The target is replication factor A protein 3 from the fungal family Marasmiaceae, possibly just one domain of it. The binder is a 120-residue nanobody. Every structure here is computed, and each binding verdict comes from assessing a predicted interface, not from measurement.

Target sequence: MDDKSPPVNSSMLPKFLGKKVRLTCKVINVNEQASRATVQASDGGDVVVQFYGDLEIKNTFIEVVGTVVDETTIKHEATINLGDELGM

Starting nanobody: QVQLQESGGGLVQPGGSLRLSCAASGSISSNNSMGWYRQTPGNQRELVATILNDGDAAYADSLKGRFTISRENAENTVYLQMNSLKPEDTAIYYCKYFAVSSSGKPSTYWGQGTQVTVSS

Predicted complex (target, then binder):
């Protein structure tokens, strides 16, 4: 793969430590005080997305671009809102 | 194999400061993250801060103004400076070392934990 932001699922995250990835996911839980979201990846695994400041989440389904900083944690860099239902 | 040596915990008054240290030794990968998690009874460990070998760091946002992570790569040591401590920061703080080998194999190591108690 020579894509700068390869698409990943939750099981792939450990192998991408320190690398920029794309994660398509469903938002499960938001903790606004910590600027943190728990999202569910396409393989069913939970991933923590750590934002800086205000969360950029407007839909149930989003694509997160960010840097993998732990085996289950992405440091958020960008959000693409994908929709709440049929648009997935 | 990696060994972690933690230090710096203890009892402190609200508003006080502590500095945690964690030194990693052994077979240190060039692609690693080190960081701090904390745990209170009945809850899962939560991220406090983590820092990649290149210095890129992530924090629990509610802690960012008070806590600073740094690392000294020559000694493979991570530090957590904790200022303006509140009773809510009382927890066991665990050092974590996570690495991916040149062949892509992940490994995770945890420290034994150090108690931080913030009490008036």
């Amino acid at each position: 793969m020579d894509d700068k932001s390869p698409p990943v699922n939750s099981s792939m995250l450990p192998k991408f430590l320190g690398k920029k990835v794309r994660l398509t996911c469903k938002v499960i839980n938001v903790n606004e005080q910590a600027s943190r979201a728990t999202v569910q990846a396409s393989d069913g695994g939970d991933v923590v997305v750590q934002f800086y400041g205000d969360l950029e989440i407007k839909n149930t389904f989003i694509e997160v671009v960010g840097t993998v900083v732990d085996e289950t944690t992405i440091k958020h860099e960008a959000t693409i809102n994908l929709g709440d239902e049929l648009g997935m | 194999q990696v060994q972690l040596q933690e230090s710096g915990g203890g009892l402190v008054q609200p508003g006080g400061s502590l500095r945690l240290s964690c030194a990693a030794s052994g077979s240190i990968s060039s692609n690693n993250s080190m960081g701090w998690y904390r745990q209170t009874p009945g809850n899962q460990r939560e991220l406090v801060a983590t820092i990649l070998n290149d210095g890129d760091a992530a924090y629990a946002d509610s802690l960012k103004g008070r806590f600073t992570i740094s690392r000294e790569n020559a000694e493979n040591t991570v530090y957590l400076q904790m200022n303006s401590l509140k009773p809510e920061d009382t927890a066991i703080y665990y050092c974590k070392y996570f690495a991916v080998s040149s062949s892509g194999k992940p490994s995770t190591y945890w420290g034994q934990g150090t108690q931080v108690t913030v009490s008036s």

Numbering runs sequentially along each chain, not by an antibody scheme. The target site includes P14 and K15 in a helix, L17 in a loop, and a strand carrying V69 and D70 that leads into E71, with K75 nearby. Q33 to R36 and Q50 to G53 form another part of the surface. Each mutant is made from, and compared with, the best design so far, called the parent sequence.

The first mutant is T108R in CDR3, where the threonine only grazes target E71. Against the parent sequence, it likely wins on binding. R108 packs against E71 and forms a salt bridge, probably because it supplies both the reach and the charge this acid needs. Elsewhere, binder E46 pairs with target R36, and binder T50 gains a hydrogen bond to the backbone of target V69. T108R is carried forward.

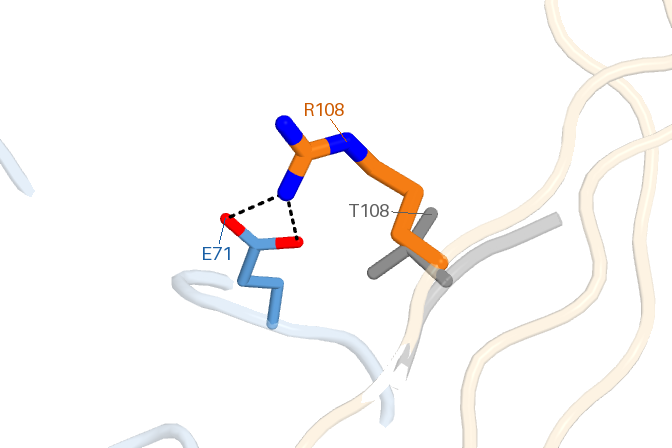
T108R beside target E71, with the old side chain gray, the new one orange and target residues blue. Dashes in these pictures mark polar contacts in a single prediction; only those that persist from model to model count as bonds in the text.

V100S changes a CDR3 valine that rests against target K15 and L17. Once it is in the sequence, predicted affinity is much lower. The mutant has no reliable docked arrangement. Serine is smaller and polar, so it presumably cannot replace valine's nonpolar cover over L17.

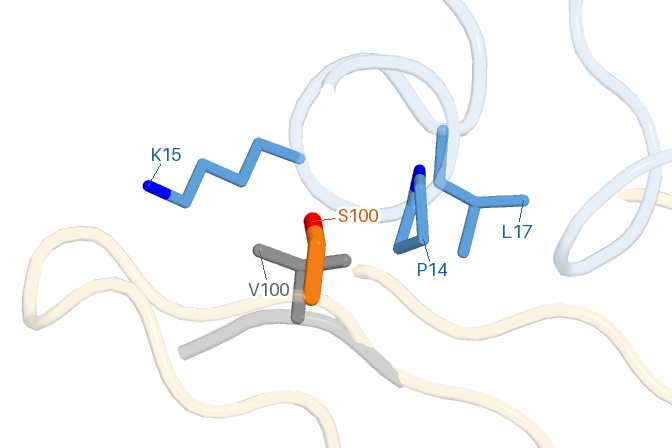
V100S laid onto the parent's pose, with target P14, K15 and L17.

L52Y alters the CDR2 leucine that packs against target L17, G18 and V69. Here the computed binding verdict is strongly unfavorable. No convincing complex emerges, perhaps because a rigid ring cannot fit where leucine nestles against the target's backbone.

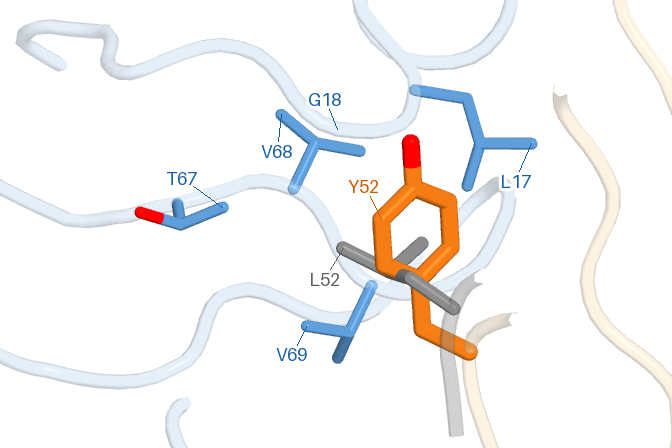
L52Y with target L17, G18, T67, V68 and V69.

R108Q replaces the arginine that packs and pairs with target E71. Against the parent sequence, it likely loses by a wide margin, and its placement becomes uncertain. Neutral glutamine cannot form the salt bridge. That is probably only part of the explanation, since the starting design docks with a neutral threonine here.

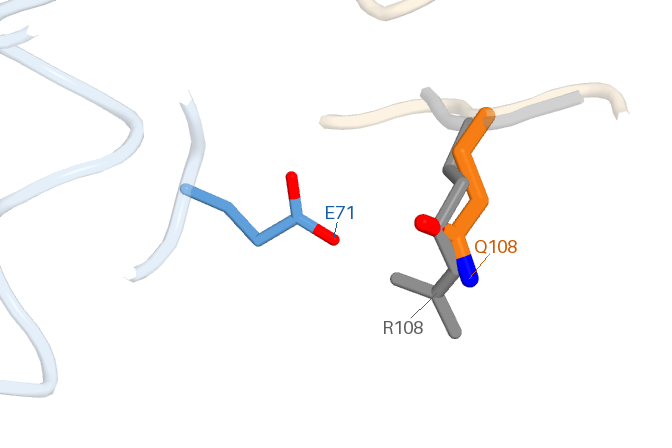
R108Q beside target E71.

The next mutant combines N31I in CDR1 with Y59R in CDR2. N31 hydrogen-bonds to the backbone of target L17, and the backbone of Y59 bonds to target Q50. With both in the sequence, affinity is expected to be higher. I31 packs on L17, and the backbone of R59 bonds to target Y52. Binder E46 loses its salt bridge to target R36, and binder A58 its packing on target K75. Extra nonpolar contact with L17 is a plausible benefit, but neither substitution is tested alone, so neither can take the credit. Both join the parent sequence.

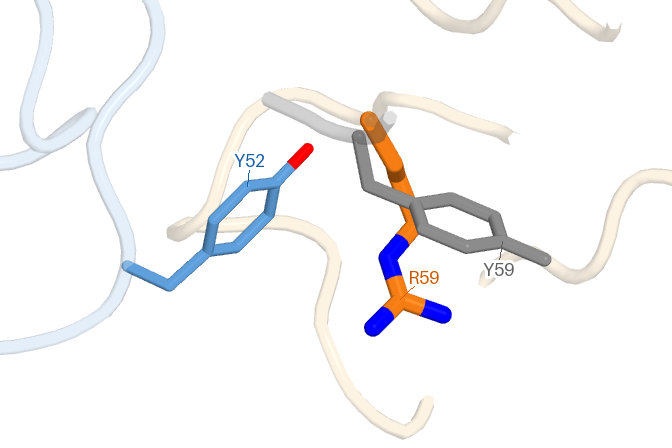
Y59R with target Y52.

A99V enlarges a CDR3 alanine that just brushes target L17. The modelled binding verdict is strongly unfavorable, with no dependable pose. So light a contact explains little, though a branched side chain might disturb the loop between binder F98 and V100, which both lie on L17.

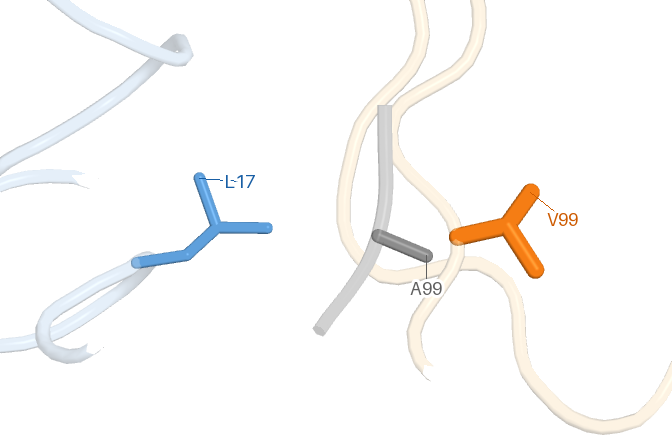
A99V laid onto the parent's pose, near target L17.

L52F returns to the leucine lying against target L17, G18 and V69. Compared with the parent sequence, it likely loses heavily on binding. The mutant finds no settled position. Phenylalanine lacks tyrosine's hydroxyl yet fares similarly, which suggests that the ring's bulk or shape is the problem.

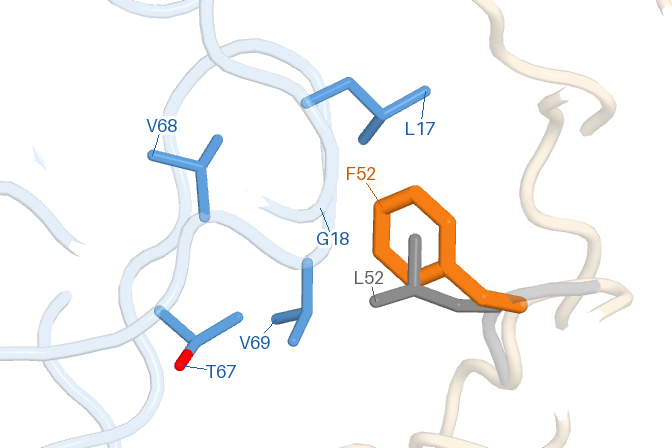
L52F laid onto the parent's pose, with target L17, G18, T67, V68 and V69.

K96R swaps the CDR3 lysine that packs on target D70 and forms salt bridges with D70 and E71. With it in place, predicted affinity is about the same. Arginine keeps the salt bridges, though not the packing, so positive charge seems to matter more than which residue carries it. The parent sequence retains K96.

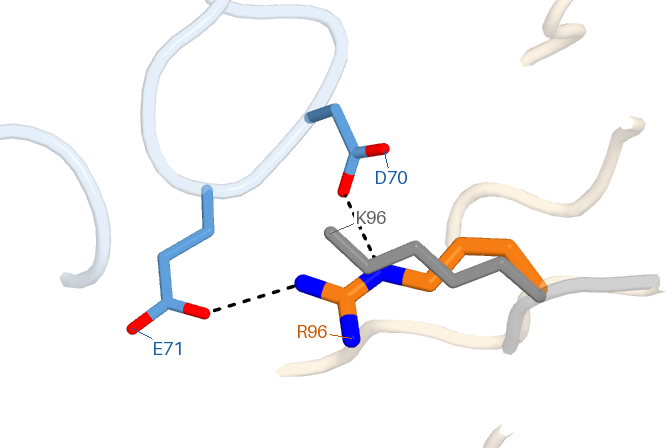
K96R with target D70 and E71.

F98K changes the CDR3 phenylalanine that spans target P14, L17 and E71. For this substitution the computed verdict is strongly unfavorable, and no trustworthy complex forms. Although acids lie close by, a flexible, charged lysine probably cannot replace the broad ring against P14 and L17.

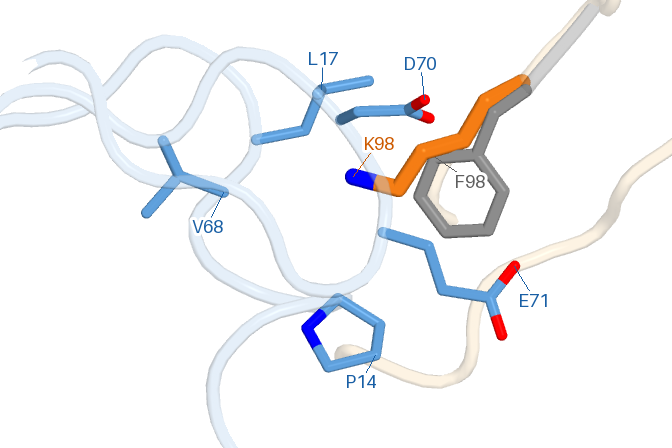
F98K laid onto the parent's pose, with target P14, L17, V68, D70 and E71.

A58R replaces a CDR2 alanine in glancing contact with target Y52, V69 and K75. Against the parent sequence, it likely loses on binding. R58 sits near the like charge of K75. Binder A57 loses its backbone bond to K75, and binder D61 its bonds to target A34 and S35, while the backbone of binder V48 gains one to target R36. Repulsion may be shifting this edge of the interface.

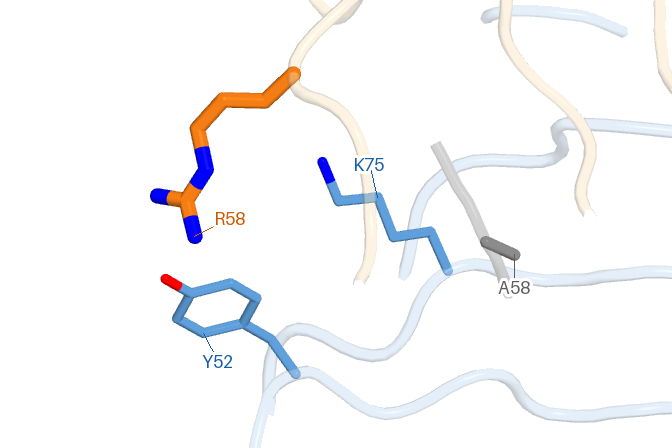
A58R with target Y52 and K75, the old binder laid onto the new pose.

G104A adds a methyl group to a CDR3 glycine at the fringe of target K15. Once it is in the sequence, affinity is expected to be essentially unchanged. Alanine also only skims K15, apparently adding nothing useful, and G104 stays.

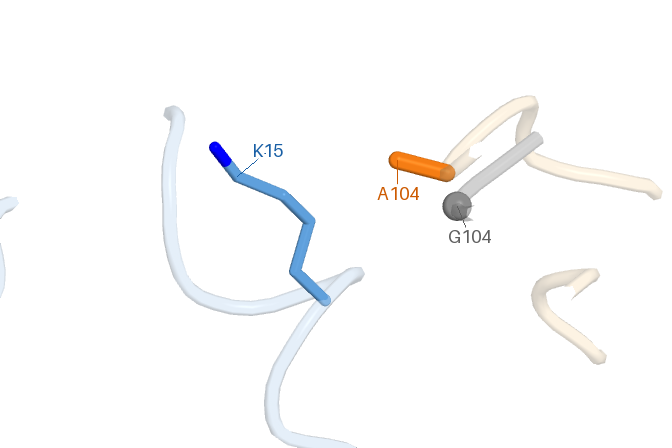
G104A near target K15.

N32R alters a CDR1 asparagine that makes little contact with target L17. The predicted binding verdict is strongly unfavorable, and the docking becomes unreliable. The old contact does not explain this, although a long cation could crowd the loop or be repelled by target K15 and K19.

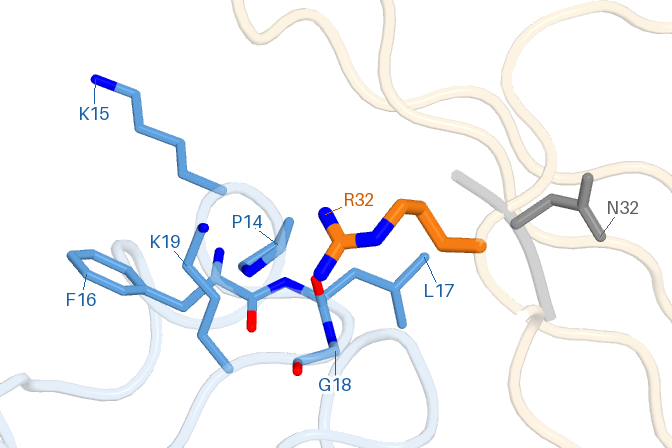
N32R laid onto the parent's pose, with target P14, K15, F16, L17, G18 and K19.

G104E and R108I come together in CDR3, replacing the glycine that grazes target K15 and the arginine paired with target E71. Against the parent sequence, the pair likely loses on binding. E104 finds no steady partner, and I108 packs on E71 without a salt bridge. Binder A58 and F98 gain packing on target Q50 and D70 respectively, while binder K96 loses its packing on D70 and V100 its packing on target K15. The missing charge pair would fit the R108Q result, but the effects of these substitutions cannot be separated.

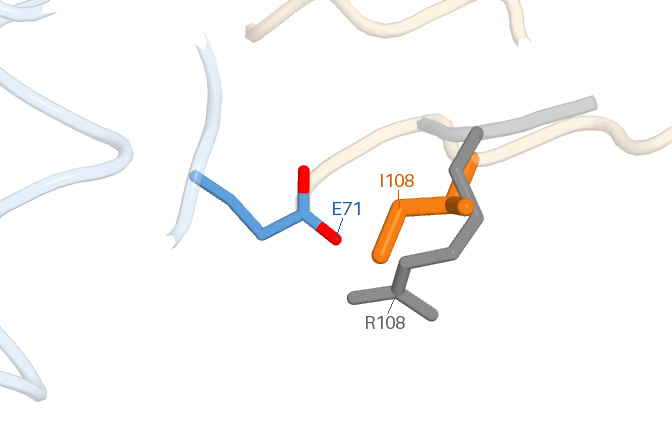
R108I beside target E71.

S33I changes the CDR1 serine that hydrogen-bonds to the backbone of target V69. With it in the sequence, modelled affinity is far lower, and there is no credible pose. Isoleucine cannot make that side-chain bond and probably needs more room than the site allows.

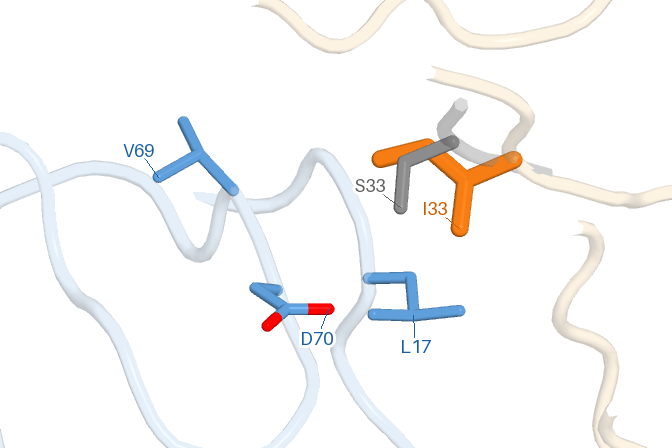
S33I with target L17, V69 and D70.

S33R puts arginine in place of the same serine, the partner of the target's V69 backbone. Its computed binding verdict is strongly unfavorable. Again the nanobody has no well-defined position. Arginine can donate hydrogen bonds and target D70 is near, so the two results together point to a need for a small side chain.

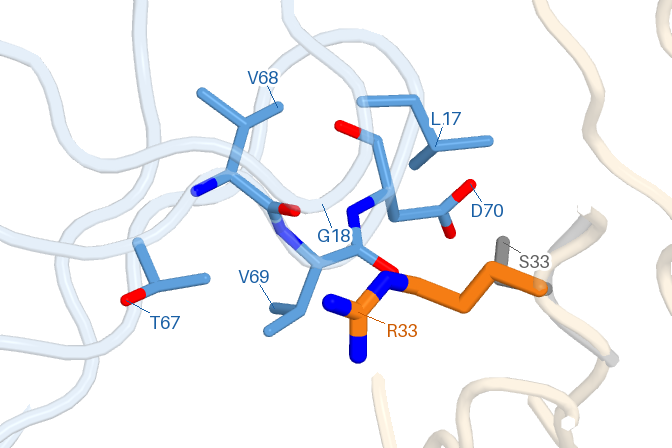
S33R laid onto the parent's pose, with target L17, G18, T67, V68, V69 and D70.

P106T replaces a CDR3 proline now only lightly touching target P14. Against the parent sequence, it likely wins on binding. T106 packs on both P14 and K15 of the target, while binder R108 gives up its packing on E71 but keeps the salt bridge. Removing proline's backbone constraint may let a compact side chain settle against the helix. P106T is carried forward.

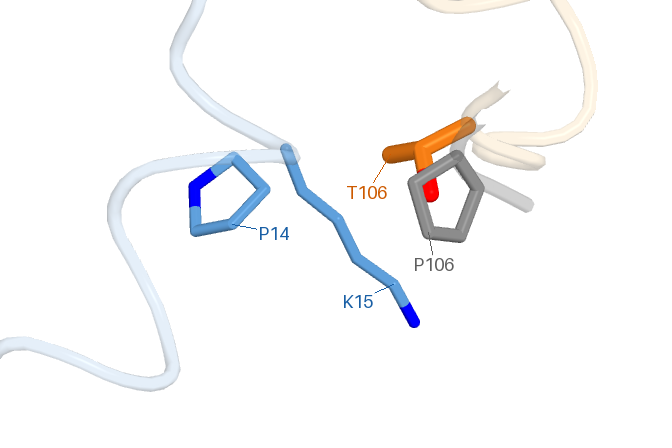
P106T with target P14 and K15.

T106R changes that threonine, packed against target P14 and K15. Once it is in the sequence, predicted affinity is lower. R106 packs on P14 alone. Binder V100 moves from target K15 and L17 to P14, and binder Y37 loses its packing on target D70, although R108 regains packing on E71. A long, positive side chain beside K15 may displace the loop. T106 stays.

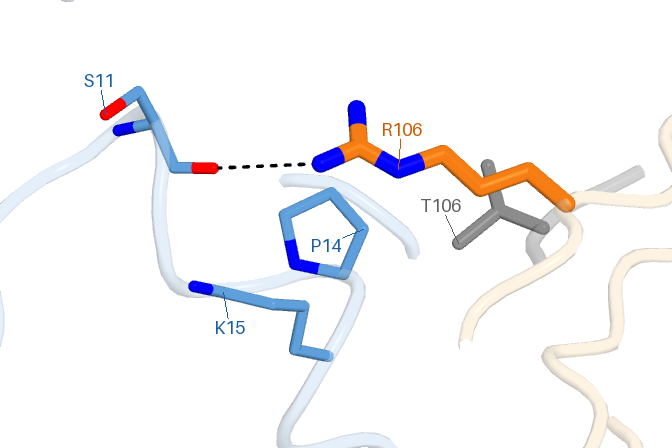
T106R with target S11, P14 and K15.

The best design overall carries N31I, Y59R, P106T and T108R. It is predicted to bind far better than the starting nanobody, though its modelled interface is only moderately certain.

Final sequence: QVQLQESGGGLVQPGGSLRLSCAASGSISSINSMGWYRQTPGNQRELVATILNDGDAARADSLKGRFTISRENAENTVYLQMNSLKPEDTAIYYCKYFAVSSSGKTSRYWGQGTQVTVSS

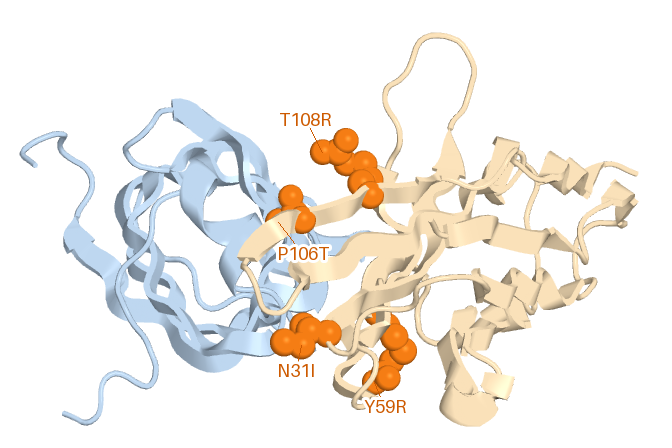
The final complex, with the target pale blue, the binder pale orange and the side chains that differ from the start as orange spheres.

The predictions favor a binder that covers target L17 and its neighbors with closely fitted nonpolar side chains: leucine at 52, phenylalanine at 98 and valine at 100. Isoleucine at 31 joins this patch, though its own contribution is unresolved. They also favor positive charge facing target D70 and E71, with lysine or arginine at 96 and arginine at 108, and a compact threonine at 106 against target P14 and K15. Binder S33 and T50 hydrogen-bond to the target's V69 backbone, while binder Y37 bonds to target D70 and binder D56 pairs with target K75. The contacts of binder R59 with target Q50 and Y52 use its backbone, so they show no particular need for arginine.

The predictions argue against aromatic rings at 52, bulkier side chains at 32, 33 or 99, polar replacements at 98 or 100, and neutral ones at 108. Added positive charge is favored opposite E71, but not at 58 or 106, where it approaches the target's own K75 and K15.